# Loops, helices and a flavin reductase-like surface: learning from one binder, swap by swap

The target is a flavin reductase like domain-containing protein from Planctomycetota.

Target sequence: MQKQTDYLEAIKTKYPEQVIIAIAKDPTGRPNPITLGWAMTVSFEPPMWAIAVSEIHYTPSCIRHSKCFTIALPSADQKDAAMFFGSRSGRDIDKFAACPRHCATEPAKKIDSVLLCEAVANFECTLEKEYPAGDHIIFIGKVVSSTINTDPNRRLYTLGPGHKLGAVSAR

Starting binder, an 83-residue minibinder: SDEDLTPEEREENREADAVLAELKEIIDKYYASGVDDDEYKYVVKEIKRKIEEFKKAGNHVGAKRVLRVLMSLEAGSDFNPID

The predicted pose of the binder on its target:
């Protein structure tokens, strides 16, 4: 039986959900990471991702400037890094330089960005389109290169409201 | 943009900025706690209280901006709703 409730009570039932780290260089060439919960695959041919980023963040200006971005799927070992990248603004600090652990990067293969070394996977995206969606901007990225970590690891998820990050049991 | 805002809306934004700075410290403490359930309940309670205070004061700009913080935490869009 369905019961009427407000949006914020109903939306909490969507957990667990994926979490990703988007990386785009700022105008000075500095890679800027941000942790996001609102991401999905949206096309097979060509392969595309969509991410929704609040219009108030630094990342939209980075993506518009560089015309590309990396989507990294963080591993369980990167929980603290994901909290760190999500809770600060790249306007204020160099997040990769300030991150204490599990934040190693390497140059991207095809786009002007970086890959997150310990991520489960990285997708290198060129910016295809953007769409305003209320207080967020949806960026559509075409995947031009992808990598997968050869080491076994569990993927990080958001397990509940309040950005409760965690992994699920492997296999 | 700020150019499109009335003088009243600019003042309401300054009031909201102060509250958002206070909330950011509370949220950062919550993240540092390892995302403890009791701390989260406190964070939600404080955010809701600030929204009601802005509504009672007629500061709808502030109420909307603080509501966005609550929505970010509850709906999981971004970790830093205060930028």

Every structure here is computed, and so is every effect on binding, which comes from a structure prediction model's scoring of the interface; nothing has been measured.

## S77G with D78E

Is the predicted binding of the binder to the target lower or higher after S77G and D78E, made together?

Prediction: Higher, plainly so. This candidate becomes the baseline.

Both residues sit in the binder's loop after helix 3. In the starting design, S77 packs against the target's W38, while D78 hydrogen-bonds to the target's H57 and rests against it. After the swaps, G77 pairs backbone to backbone with the target's G37. E78 reaches more of the surface: it packs along L36, V53, S54, H57 and H136, and its side chain hydrogen-bonds to H136 and to the backbone of S54. Glutamate is longer than aspartate while keeping the negative charge, which probably helps it span this polar patch. The two swaps arrive together, so neither can claim the gain alone.

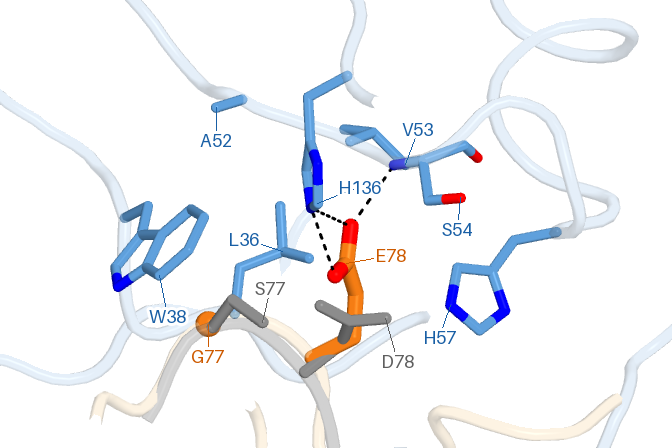
Close-up of S77G and D78E near the target's L36, W38, S54, H57 and H136, with the old side chains in gray, the new ones in orange and the target's residues in blue. These views use one predicted model apiece and draw its polar contacts as dashes; the text counts only contacts that most of the models share.

## F79I

Tell me plainly whether F79I helps or harms the binder's predicted binding.

Prediction: It helps, by a plain margin. I79 is carried forward in the new baseline.

Position 79 is the next residue along the same binder loop. F79 lies against a mostly greasy part of the target: V19, T35, M83, G86, H163 and L165. I79 keeps T35, M83, G86 and H163 but gives up V19 and L165. The contact list therefore shrinks while the prediction improves, so contacts alone do not explain the result. One possible reading is that the smaller, non-aromatic side chain fills this pocket with less crowding.

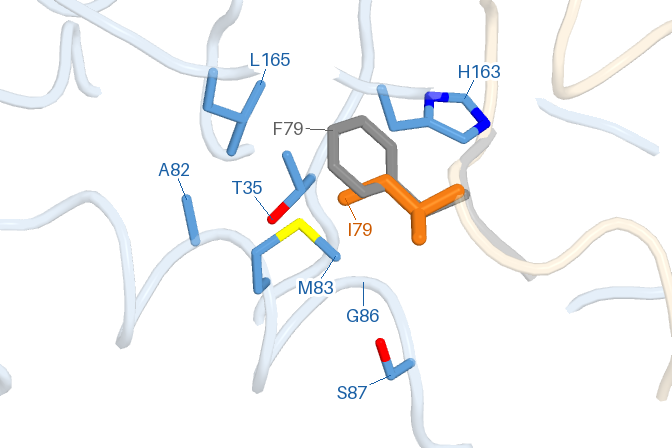
Close-up of F79I beside the target's T35, M83, G86, H163 and L165.

## Y40A

Is the Y40A variant worth pursuing for binding?

Prediction: No, it is expected to bind worse. The baseline keeps Y40.

This residue is on the binder's helix 2, where the tyrosine packs over the target's P161 and G162. Alanine is too short to hold any steady contact there. Elsewhere, E74 picks up packing on the target's L8, but that does not rescue the candidate. The likely reason is simple loss of size: a broad aromatic ring covers the proline and glycine, and a methyl group cannot.

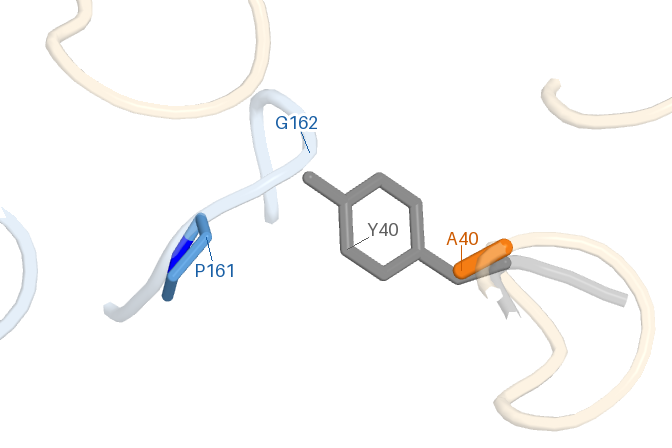
Close-up of Y40A facing the target's P161 and G162.

## G77K

When you have a moment, I would like to know how the G77K variant compares with the baseline in its predicted affinity for the target.

Prediction: It falls far short. G77 stays.

In the baseline, G77 has no side chain and its backbone pairs with the backbone of the target's G37. K77 loses that pairing and lays its long chain against the target's W38 and H136 instead. Nearby, E78 loses its backbone hydrogen bond to H163, and M71 no longer touches Y7. New packing is evidently not enough here. A long, charged side chain is probably too bulky for a spot where the two backbones run so close.

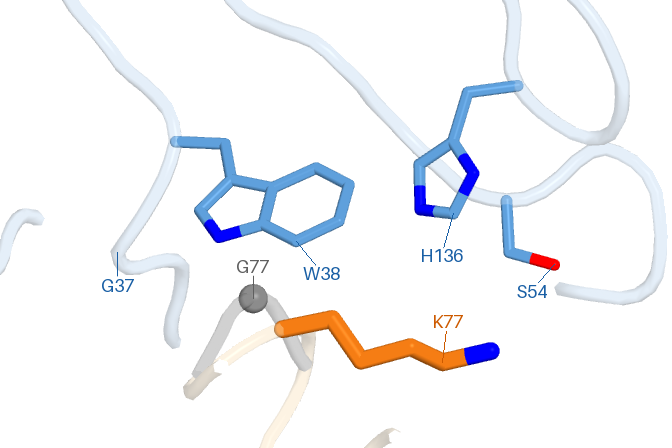
Close-up of G77K near the target's G37, W38, S54 and H136.

## L70E with E78K

Does the variant carrying both L70E and E78K weaken or strengthen the predicted association of the binder with the target?

Prediction: It weakens it, by a large margin. Neither swap is kept.

L70 is on the binder's helix 3, packed on the target's L8, and E70 still touches that leucine. More changes at loop position 78. The baseline's E78 packs on L36 and H57 and hydrogen-bonds through its side chain to H136 and the backbone of S54. K78 keeps H57 and its own backbone hydrogen bond to H163, but loses the rest. Placing a charge against L8 and reversing the charge at 78 both look unfavorable, though this pair cannot show how much each contributes.

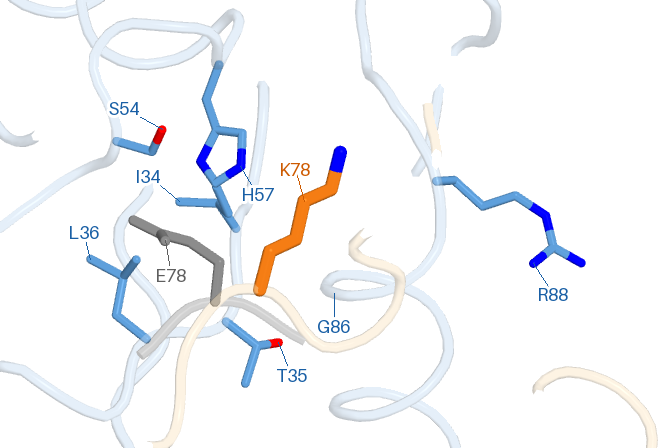
Close-up of E78K near the target's L36, S54 and H57.

## Y40L with L73K

Is the predicted binding of the binder to the target lower or higher after Y40L and L73K together?

Prediction: Lower, and by a lot. The baseline is unchanged.

Y40, on helix 2, covers the target's P161 and G162. L73, near the end of helix 3, packs on G162 and pairs with it backbone to backbone. With both swapped, the model does not settle on a reliable way of docking the binder, so there are no new contacts to interpret. Trading a greasy leucine for a charged lysine in a close-packed spot is a plausible source of trouble, but Y40L changes at the same time and the blame cannot be divided.

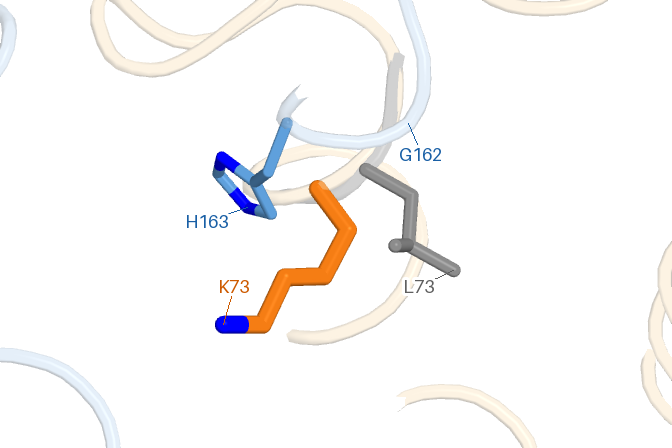
Close-up of L73K, laid onto the earlier design's pose, near the target's G162 and H163.

## I79A

Tell me plainly whether I79A helps or harms the binder's predicted binding.

Prediction: It harms it, plainly. I79 remains in the baseline.

The baseline's I79 touches the target's T35, M83, G86 and H163 from the binder's loop. A79 keeps G86 and H163 but no longer reaches T35 or M83. Alanine is greasy enough for the site but small, so the likeliest explanation is a pocket left partly empty.

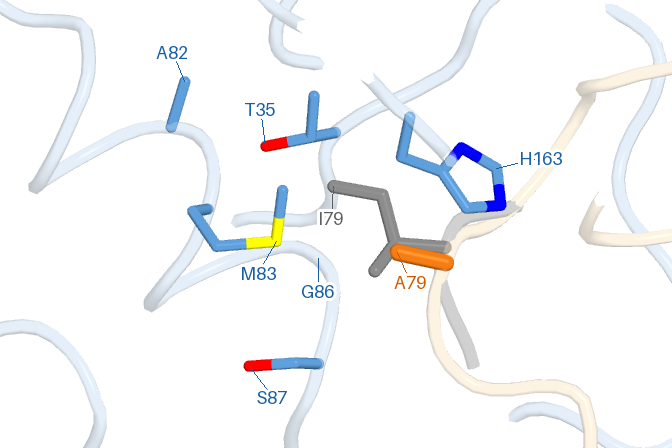
Close-up of I79A beside the target's T35, M83, G86 and H163.

## Y30L with I79L

Is the variant with Y30L and I79L worth pursuing for binding?

Prediction: Not for binding; it comes out essentially unchanged. The baseline stands.

On helix 1, Y30 packs on the target's G162 and hydrogen-bonds to its backbone through the side chain. L30 has no hydroxyl group and holds no steady contact. In the loop, L79 touches the same four target residues as I79: T35, M83, G86 and H163. V35 also gains packing on G162. The level result may mean that both swaps are tolerated, or that a loss at one position is offset at the other; the pair cannot tell us which.

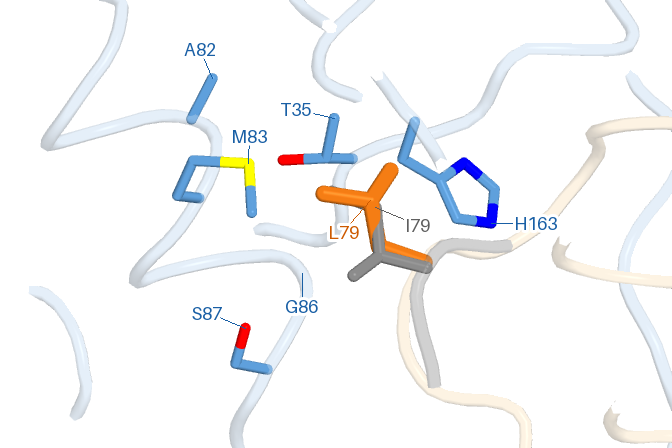
Close-up of I79L beside the target's T35, M83, G86 and H163.

## V35A with E74P

When you have a moment, I would like to know how the variant with V35A and E74P compares with the baseline in its predicted affinity for the target.

Prediction: It falls far short. Both original residues stay.

V35, in the loop between helices 1 and 2, packs on the target's K164. E74, on helix 3, forms a salt bridge with the target's K12, and its backbone hydrogen-bonds to Y15. The double swap leaves the model without a dependable docked arrangement, so its contacts cannot be read. Proline fits poorly within helices and carries no charge to meet K12, which makes E74P a reasonable suspect, but V35A is not tested separately.

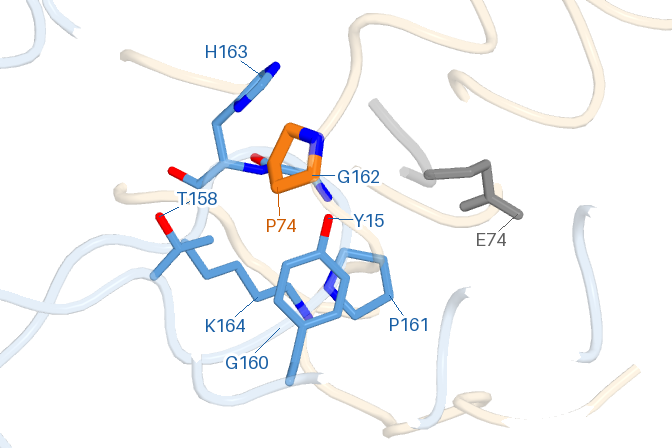
Close-up of E74P, laid onto the earlier design's pose, near the target's Y15, P161 and G162.

## A75F with D83W

Does the variant carrying A75F and D83W weaken or strengthen the predicted association of the binder with the target?

Prediction: It weakens it, strongly. The baseline holds.

A75 sits at the end of helix 3, tucked against the target's I11, with backbone hydrogen bonds to K14 and W38. F75 spreads over Y7, L8 and I11, but M71 loses its own contacts with Y7 and L8, and the hydrogen bond to W38 disappears. Near the binder's end, D83 gives up a salt bridge with the target's R91, and W83 packs on S89 instead. Crowding by the large ring at 75 is one plausible cause, though the two swaps are not separated.

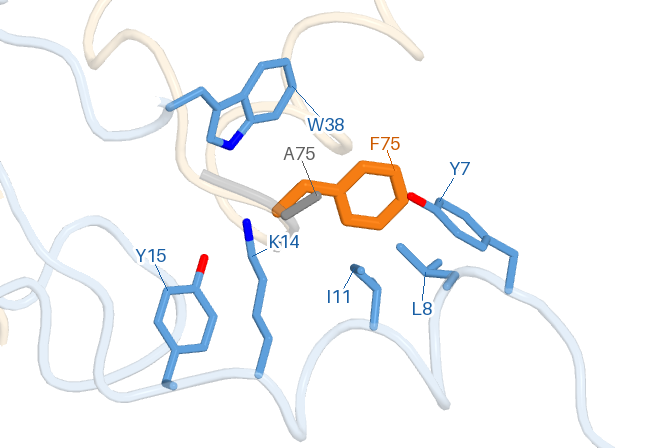
Close-up of A75F near the target's Y7, L8, I11 and W38.

## E74K

Is the predicted binding of the binder to the target lower or higher after E74K?

Prediction: Lower, by a wide margin. E74 stays in the baseline.

This swap stands alone. E74 packs on the target's K12 and forms a salt bridge with it, although the target's E9, another negative charge, is also close. With K74, the model finds no trustworthy docking to examine. Charge offers the likely reason: lysine would put a positive group where the target already presents one, turning an attraction into a repulsion.

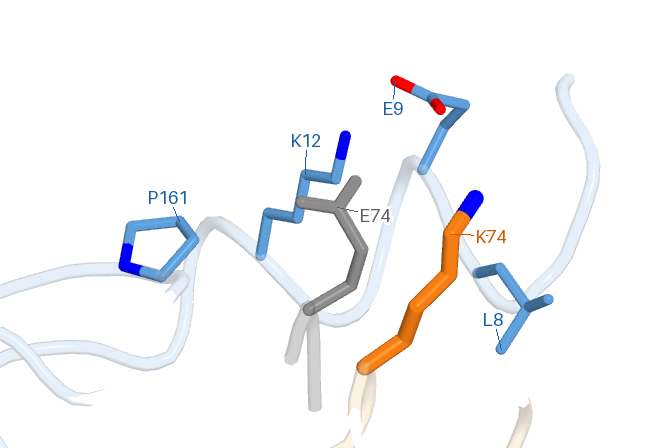
Close-up of E74K near the target's L8, E9 and K12.

## V35Y

Tell me plainly whether V35Y helps or harms the binder's predicted binding.

Prediction: It helps, plainly. Y35 joins the baseline.

In the loop between helices 1 and 2, V35 packs only on the target's K164. Y35 covers H163, K164 and L165, and its side chain hydrogen-bonds to the backbones of H163 and L165. D83 loses its packing on I56, evidently a small price. Tyrosine probably suits this strip because it offers both a broad ring and a polar hydroxyl, where valine offers only a small greasy surface.

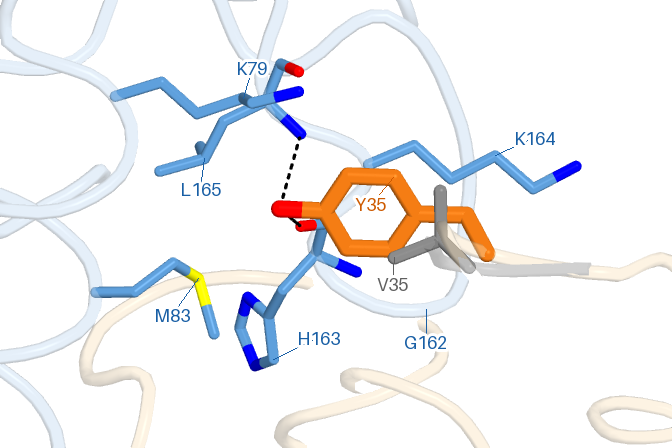
Close-up of V35Y along the target's H163, K164 and L165.

## R68I

Is the R68I variant worth pursuing for binding?

Prediction: Not for binding; it is essentially unchanged. R68 is retained.

R68, on helix 3, packs on the target's D135 and forms a salt bridge with it. I68 cannot make that bridge and has only a marginal touch on D135. Losing an opposite-charge pair might be expected to cost something, yet the prediction hardly moves. This bridge probably contributes little overall.

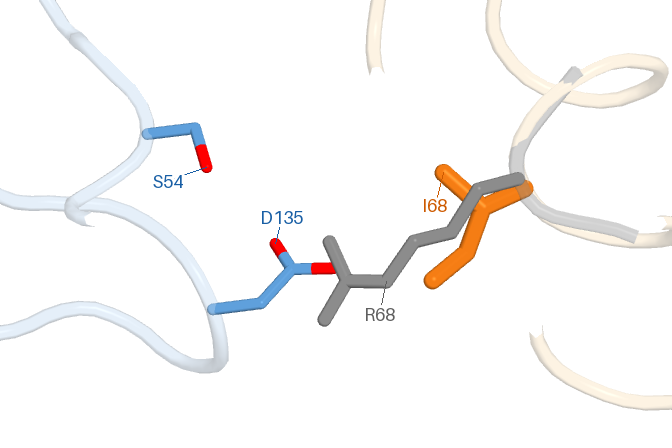
Close-up of R68I near the target's S54 and D135.

## M71V

When you have a moment, I would like to know how the M71V variant compares with the baseline in its predicted affinity for the target.

Prediction: It matches the baseline closely. M71 is kept.

From helix 3, M71 packs on the target's Y7 and L8. The shorter V71 keeps L8 but loses Y7, while E74 gains packing on L8. Both side chains are greasy, which is probably what matters most beside this leucine.

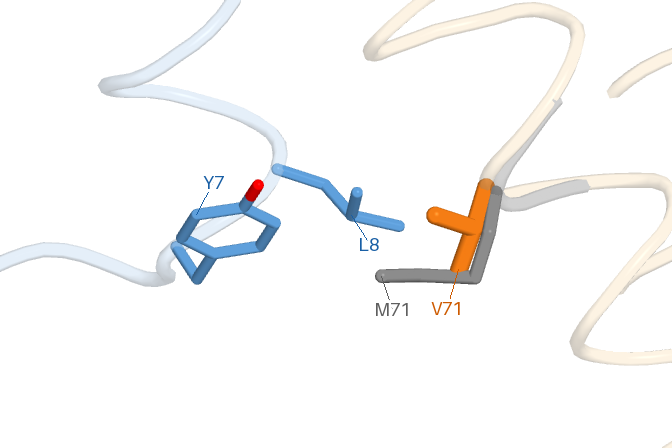
Close-up of M71V near the target's Y7 and L8.

## Y31F

Does the Y31F variant weaken or strengthen the predicted association of the binder with the target?

Prediction: It does neither. Y31 stays.

On helix 1, Y31 packs on the target's M83. F31 does the same and also touches H163, while D83 loses its salt bridge with R91 elsewhere. The swap removes only a hydroxyl group, which makes no hydrogen bond to the target in the baseline, so a level result is unsurprising.

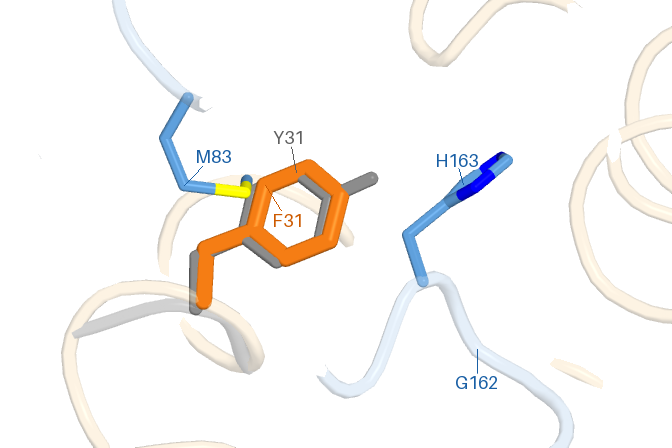
Close-up of Y31F near the target's M83, G162 and H163.

## The best design

The overall best is the baseline reached with V35Y, which also carries S77G, D78E and F79I. Its predicted binding is far better than the starting design's.

Final sequence: SDEDLTPEEREENREADAVLAELKEIIDKYYASGYDDDEYKYVVKEIKRKIEEFKKAGNHVGAKRVLRVLMSLEAGGEINPID

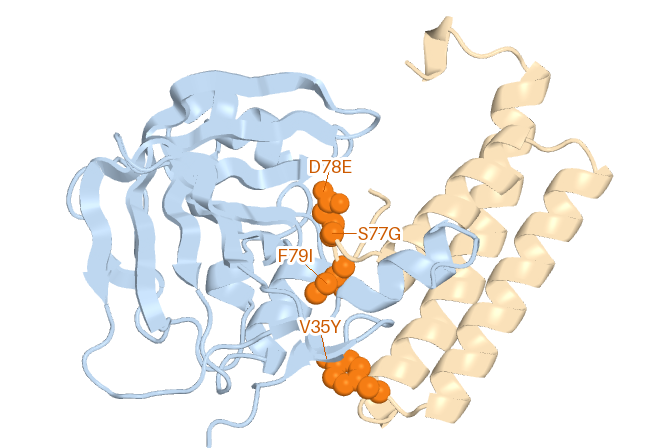
The whole final complex, with the target in pale blue, the binder in pale orange and the side chains that differ from the start as orange spheres.

## What this target wants from a binder

The predictions favor a binder whose loop after helix 3 lies close to the target. Position 77 should stay small: glycine sits well beside G37, and lysine is heavily penalized. Position 78 appears to want a long, negatively charged side chain for S54 and H136, though both swaps tested there came with partners. Position 79 wants a mid-sized greasy residue. Isoleucine beats both phenylalanine and alanine, and leucine looks possible but was tried only alongside Y30L.

Around the target's P161 to L165, aromatic residues do well. Tyrosine at 35 adds ring contact and hydrogen bonds, and Y40 should not be cut back to alanine. On helix 3, keep E74 opposite K12 and avoid lysine there. L70, L73 and A75 are best left alone, since the candidates that put charge at 70 or 73, or bulk at 75, fared far worse, always with a second swap involved.

Some positions look forgiving: 68 tolerates losing its charge, 71 accepts a smaller greasy residue, and 31 does without its hydroxyl. These are better places to adjust other properties than to seek tighter predicted binding.